Researcher: The target is a stress-response A/B barrel domain-containing protein from Mesangiospermae.

Target sequence: MAVDWEADQTPDPIVLPPGSAVRVSFLKLKEGVGEDAKNEIYGVIKGIKESFGGIQQITSGENFSARAKGFSIASIAVFKSVKEMEEADSNEELVNLQKQKVKDYLDGVVVVDYVVPSLSSSSL

Starting minibinder: SKRYRFRVEIDEEALARLLKAIKEEGLEDSEEAILEAIRLVAILAAQNMGLPPRYRLRLRVRVENKNNPDKFIKWRRNPFTVIIEEQ

Predicted complex (target, then binder):
């Protein structure tokens, strides 16, 4: 059965070159977390690109999807490849920054990773 | 200037298997967020690559919550097929 879905506006331009990797993260805030904490989280996410050369694009903002049920922050990161995405996962500076400045505000995180196929791999 | 409509088709077998995996891992309270994140990935892929309606996406899903940090569902088939229609 097909379910039709319609976006009211064009999404921000995200570029997914062949062989790149994309990470979608939805963040659920603890009760009582206010706008100052949200702005701090946005600042941390924005700063990741400046600290880690393996990211091509990163953006974050309000998650307006009612179906996301309290996961009010969304982030999209495009890595040069799955190798750089895995390097980011083990980068002590990035991991510690998230632990120190983000995780204490959160009740939950959903992360979905997708690796963009390389060109013509299915034609051999 | 151009507007697009994203029409999402659901593979009912793939969805049922994903929902079963979510239930088996005890992640029902995050189910809708997981599905919505996967839908966003499907839309991004379709916008960038012109994926055919039945292209399989290989996904890794990670859920962290206060009771079970770092739970993983490794799942190889996206239940969502996105069709892009120019208006």
């Amino acid at each position: 059965m097909a379910v039709d879905w319609e976006a009211d506006q064009t999404p921000d331009p995200i570029v997914l070159p062949p062989g790149s990797a994309v990470r979608v993260s939805f963040l659920k805030l603890k009760e009582g977390v206010g706008e100052d904490a949200k702005n701090e989280i946005y600042g941390v996410i924005k700063g990741i690109k400046e600290s880690f050369g393996g990211i091509q694009q990163i953006t974050s903002g309000e998650n307006f999807s009612a179906r996301a049920k309290g996961f009010s922050i969304a982030s999209i990161a495009v890595f040069k490849s799955v190798k750089e995405m895995e390097e980011a996962d083990s980068n002590e500076e990035l991991v510690n920054l998230q632990k120190q400045k983000v995780k204490d505000y959160l009740d939950g995180v959903v992360v979905v990773d997708y690796v963009v196929p390389s060109l013509s791999s299915s034609s051999l | 200037s151009k507007r697009y409509r994203f029409r999402v088709e659901i593979d009912e077998e793939a969805l049922a298997r994903l929902l079963k995996a979510i239930k088996e891992e005890g992640l029902e309270d995050s189910e809708e967020a997981i599905l919505e994140a996967i839908r966003l990935v499907a839309i991004l892929a379709a916008q960038n690559m012109g994926l055919p309606p039945r292209y399989r996406l290989r996904l890794r899903v990670r859920v962290e919550n206060k009771n079970n940090p770092d739970k993983f569902i490794k799942w190889r088939r996206n239940p969502f097929t996105v069709i892009i229609e120019e208006q």

Modeller: Every structure and outcome here is a computed prediction; no binding has been measured.

Researcher: The first step mutates the binder's Ala37 to Tyr and Gln87 to Arg. Is that a poorer binder?

Modeller: No, it is predicted to be equivalent, so the start remains the running best. In the second helix, Tyr37 keeps target Phe26, trades Val112 for Ala68 and Phe71, and hydrogen-bonds to the backbone of Arg67 and Ala68. The pose shifts and other contacts go, perhaps cancelling those gains. Arg87 makes no lasting contact.

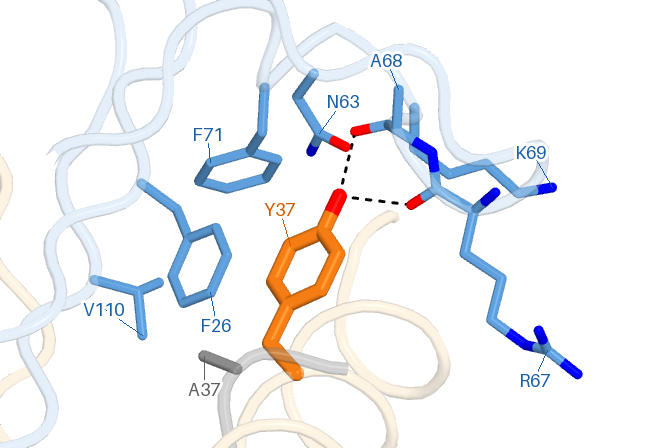
Ala37 to Tyr near target Phe26, Ala68 and Phe71, with the old side chain gray, the new orange and target residues blue. These views use one predicted model apiece and draw its polar contacts as dashes; only those that persist from model to model count as bonds in the text.

Researcher: Do Ile43 to Arg and Asn78 to Ile strengthen or weaken the complex?

Modeller: They strengthen it in the prediction, giving a new running best. Helix residue Arg43 lies against target Trp5, as isoleucine did, and position 78 stays off the interface. Arginine can pair favorably with aromatic rings, but the contacts don't explain the gain.

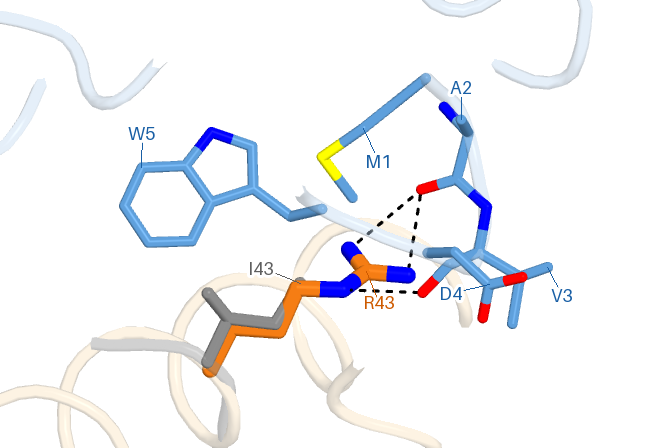
Ile43 to Arg beside target Trp5.

Researcher: Would Phe6 to Leu and Ser30 to Phe change binding?

Modeller: Essentially no change is expected, and neither is kept. Leu6, in the first strand, retains target Trp5 and adds Val3, while Phe30 retains Phe71 and adds Gly108. Binder Asn48 loses its hydrogen bond to target Ile14, possibly offsetting this.

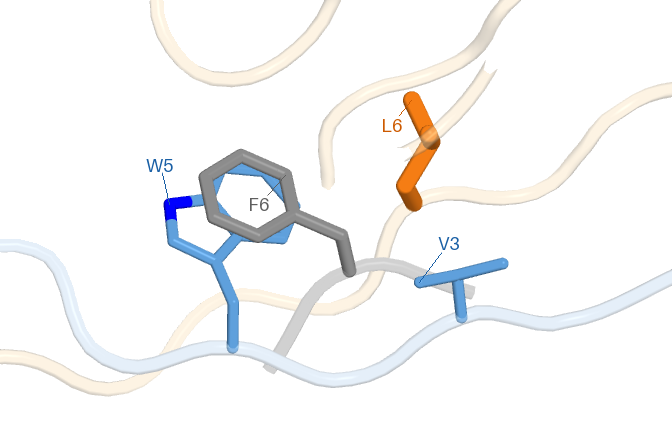
Phe6 to Leu beside target Val3 and Trp5.

Researcher: Should Tyr55 to Phe with Leu57 to Phe be avoided?

Modeller: Yes, predicted binding drops. Both sit in the second strand. Position 55 loses its faint contact with the target's tail, and Phe57 meets target Tyr114 just as leucine did. The ring may fit less well, though the contacts give no clear cause.

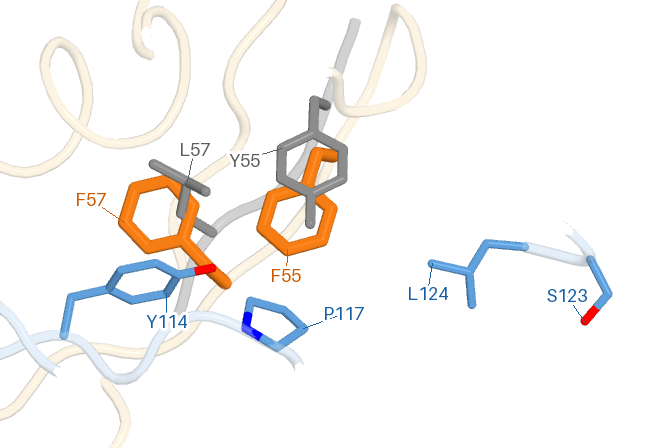
Tyr55 to Phe and Leu57 to Phe near target Tyr114 and Pro117.

Researcher: Would Arg3 to Lys with Phe6 to Thr be preferred over the running best?

Modeller: No, neither design is predicted to bind better, so the running best stays. Lys3 gives up a salt bridge to target Asp8, and Thr6 leaves Trp5, suggesting these contacts contribute little.

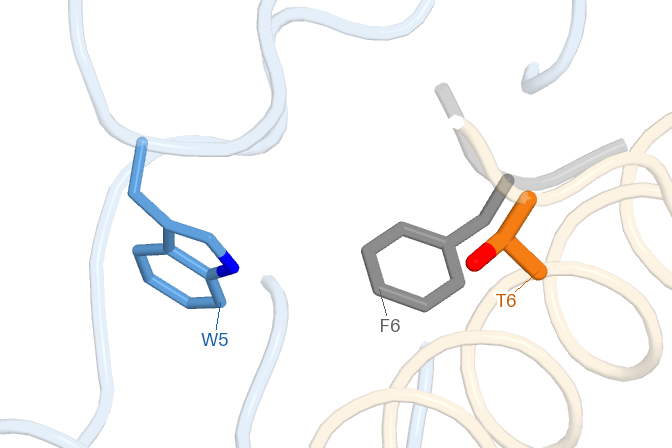
Phe6 to Thr near target Trp5.

Researcher: Do Leu44 to Val and Arg60 to Met make the association less stable?

Modeller: Yes, in the model, so both are dropped. Helix residue Leu44 spans target Ile14 and Ile76, whereas the shorter valine reaches only Ile14. Met60 keeps the backbone hydrogen bond to target Asp113 but removes a positive charge near acidic residues. Either could be responsible.

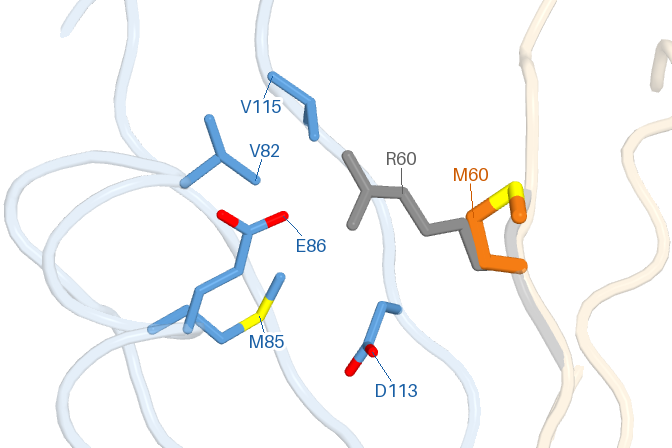
Arg60 to Met near target Glu86 and Asp113.

Researcher: With Tyr4 to Glu and Ala45 to Phe, is the binder poorer?

Modeller: Yes, it is predicted to be. Phe45 extends from target Tyr114 to Val116 and Pro117. However, Glu4 loses a light contact with the target's acidic N-terminal stretch, and neighbouring binder residues lose salt bridges to Asp4 and Asp8 there. Charge repulsion is a possible cause.

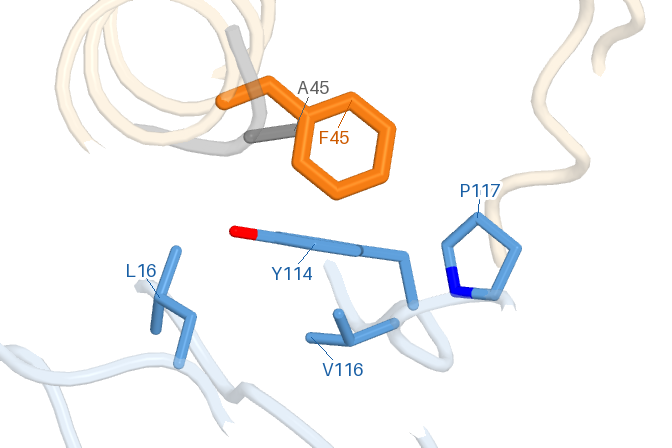
Ala45 to Phe beside target Tyr114, Val116 and Pro117.

Researcher: Do Ala33 to Glu and Glu64 to Asp strengthen or weaken the complex?

Modeller: They weaken the modelled complex greatly. Helix residue Ala33 rests on target Phe71; glutamate loses that and only grazes Phe26 and Lys69, probably a poor place for a carboxylate. Asp64 keeps the backbone pairing with target Val109 but loses glutamate's other contacts with it.

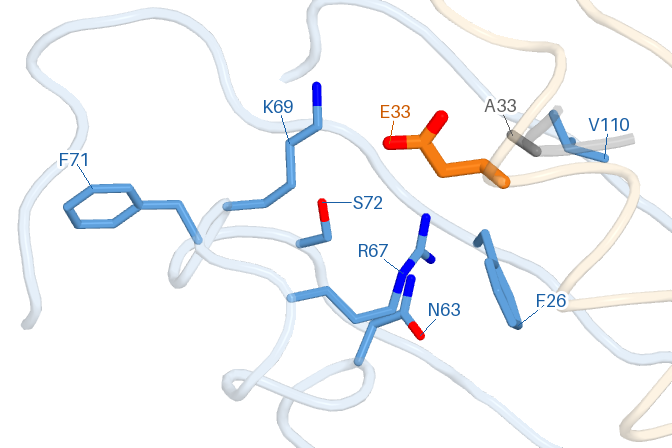
Ala33 to Glu near target Phe26, Lys69 and Phe71.

Researcher: Would Arg5 to Val and Ala33 to Ile leave it binding any differently?

Modeller: Yes, more weakly by prediction. Val5 loses a salt bridge to target Asp4. Ile33 adds target Phe26, Ala68 and Val110, but the pose shifts and binder Ile34 loses Val110. With glutamate's result, this suggests position 33 suits a small residue, though neither mutation is tested alone.

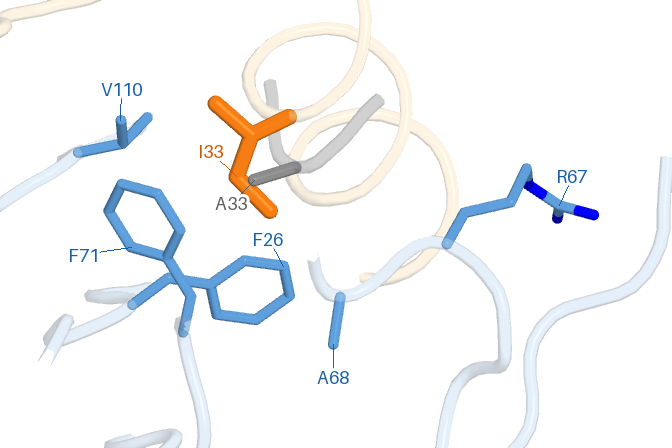
Ala33 to Ile among target Phe26, Ala68, Phe71 and Val110.

Researcher: Should Phe6 to Leu with Leu40 to Ala be avoided?

Modeller: Not necessarily; the pair is predicted to be neutral, and the running best stands. Leu6 still touches target Trp5. Ala40 loses leucine's hold on Phe26 and scarcely reaches Val24, a hydrophobic loss that is surprisingly well tolerated.

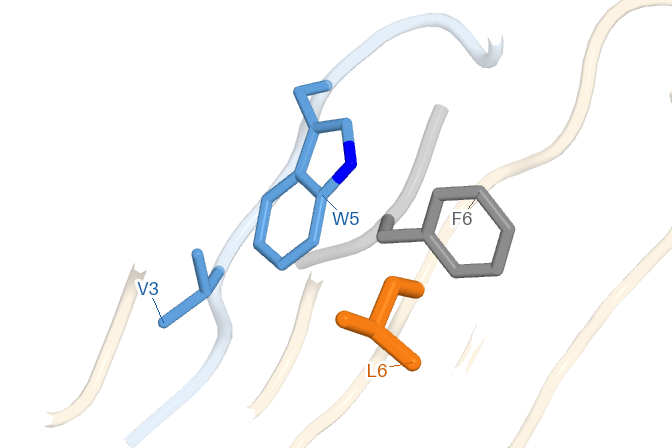
Phe6 to Leu near target Val3 and Trp5.

Researcher: Would Leu15 to Lys with Glu64 to Gln be preferred?

Modeller: Yes, it is predicted to bind far better and becomes the running best. Position 15, in the first helix, has no steady target contact either way. Gln64 retains only the backbone bond to target Val109. Along the same strand, binder Tyr55 gains a hydrogen bond to target Tyr114, and Arg60 and Arg62 gain salt bridges to Asp89 and Asp113, while some N-terminal contacts go. Both mutations make the binder more positive, which may suit this acidic surface, but their effects can't be separated.

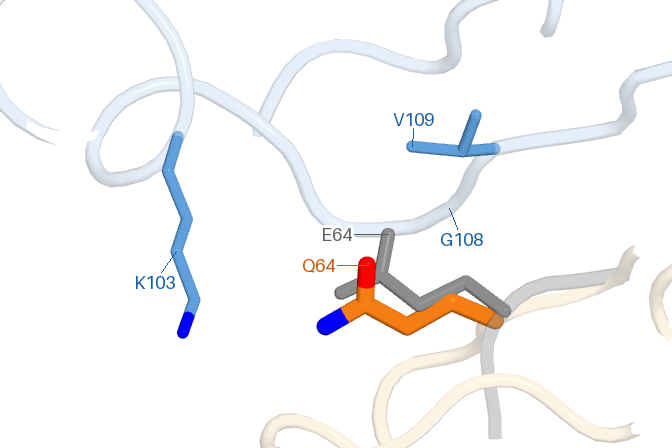
Glu64 to Gln near target Lys103, Gly108 and Val109.

Researcher: Do Arg5 to Lys and Leu59 to Asn destabilize the association?

Modeller: Yes, the computed association is much less stable. Lys5 touches target Glu6 without arginine's salt bridge. Strand residue Leu59 covers target Val112 and Tyr114, and polar asparagine largely abandons that hydrophobic patch, a likely cost. Binder Lys66 also loses its backbone bond to target Asp107.

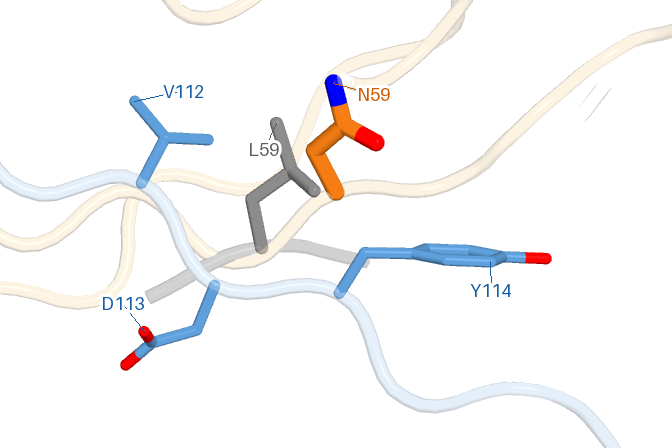
Leu59 to Asn beside target Val112, Asp113 and Tyr114.

Researcher: Is the variant with Glu32 to Ser and Arg39 to Gln a poorer binder?

Modeller: Yes, far poorer in the prediction. Ser32 keeps target Lys69 and adds Arg67, but removes a negative charge beside that basic loop. Gln39 relieves a like-charge approach to Arg67 and touches Met1, which looks harmless. The lost acid may matter, as may the Lys66 backbone bond, which goes again.

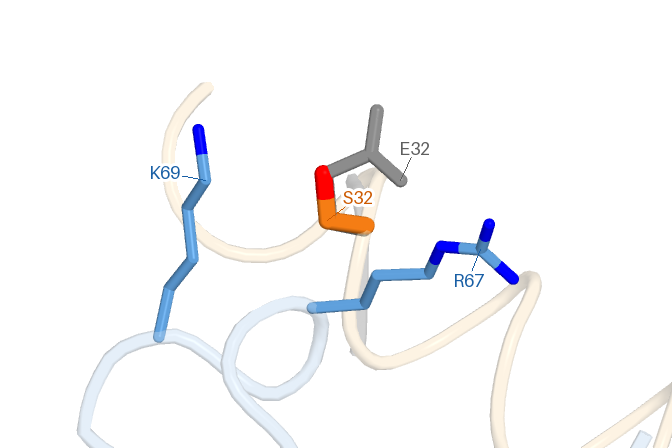
Glu32 to Ser beside target Arg67 and Lys69.

Researcher: Do Arg62 to Asp and Val63 to Phe strengthen or weaken the complex?

Modeller: They are predicted to weaken it sharply. Asp62 keeps the backbone bond to target Val111, but the salt bridge to Asp113 becomes a like-charge encounter, plausibly the main harm. Phe63 merely brushes Val109. Binder Tyr55, Arg60 and Lys66 lose polar contacts too.

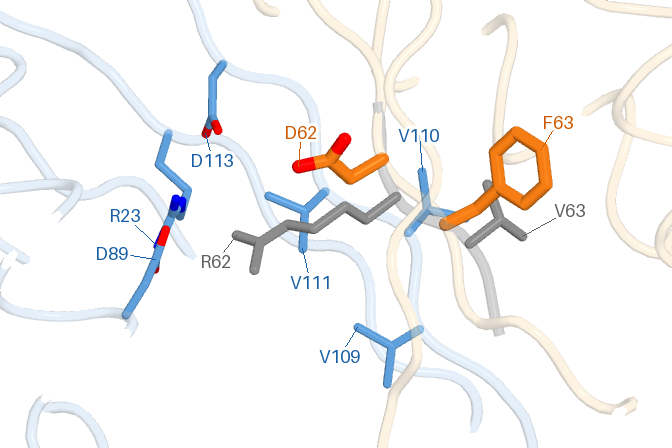
Arg62 to Asp and Val63 to Phe near target Val109, Val111 and Asp113.

Researcher: Would Arg5 to Gln and Asn65 to His alter binding?

Modeller: Yes, weaker binding is expected. Neutral Gln5 loses the salt bridge to target Glu6. Loop residue His65 gives up light contact with Asp107 and Gly108, and its neighbour Lys66 again comes unpaired, so either site may contribute.

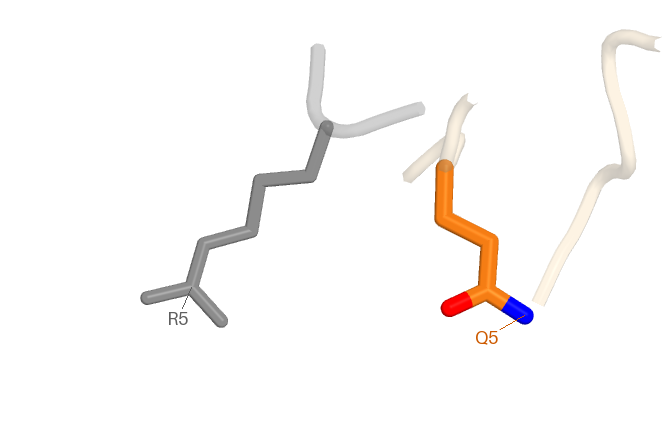
Arg5 to Gln, with the old binder laid onto the new pose and no target residue close enough to draw.

Researcher: Should Ala37 to Ile with Asn48 to Phe be avoided?

Modeller: Yes, predicted binding falls steeply. Ile37 adds target Val110 and Val112 to Phe26. At the helix's end, Phe48 touches target Ile14 and Leu16 but cannot make asparagine's hydrogen bonds to their backbone. Since tyrosine was tolerated at 37, bulk alone seems an unlikely cause; the lost bonds or isoleucine's branching may matter.

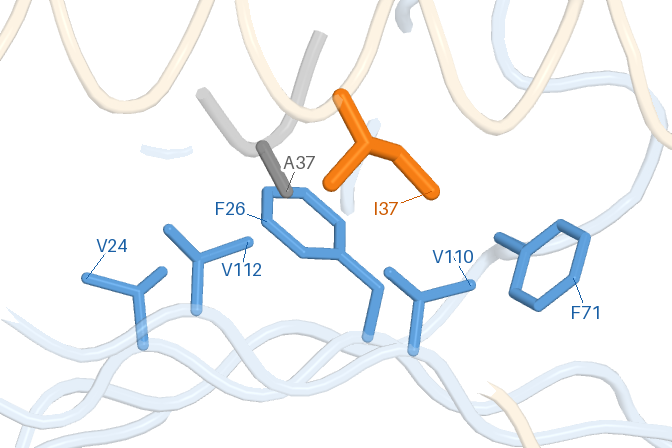
Ala37 to Ile beside target Phe26, Val110 and Val112.

Researcher: Which design is best overall, and what does this target want?

Modeller: The best carries Leu15 to Lys, Ile43 to Arg, Glu64 to Gln and Asn78 to Ile, and is predicted to bind far better than the start.

Final sequence: SKRYRFRVEIDEEAKARLLKAIKEEGLEDSEEAILEAIRLVARLAAQNMGLPPRYRLRLRVRVQNKNNPDKFIKWRRIPFTVIIEEQ

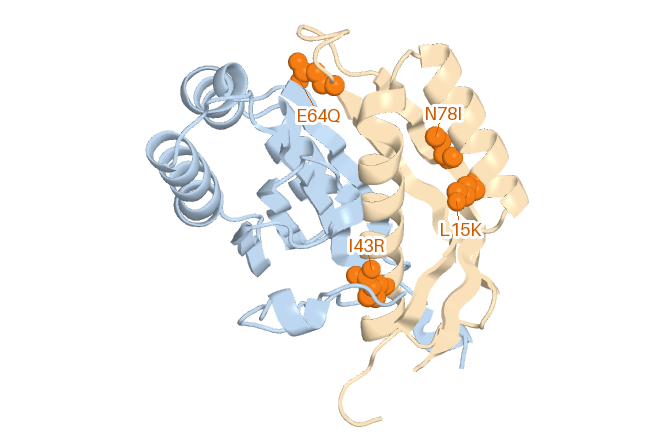
The final complex, with the target pale blue, the binder pale orange and the mutated side chains as orange spheres.

Modeller: Mutations came in pairs, so single-position lessons are inferences. The predictions favor a helix and strand covering the target's hydrophobic sheet, with binder Val41, Leu44, Leu57 and Leu59 against target Val24, Ile76, Val112 and Tyr114. They favor backbone pairing from binder positions 60, 62, 64 and 66 to target Asp113, Val111, Val109 and Asp107, with neutral glutamine at 64.

They also favor arginines at binder positions 5, 60 and 62 facing target acids, Glu32 and Glu36 by the basic loop, a small Ala33 against Phe71, and Asn48 bonding to the target's backbone. Binder positions 6 and 40 appear tolerant. Avoid acids facing acids, a polar residue at 59, and bulk that trades hydrogen bonds for extra hydrophobic contact.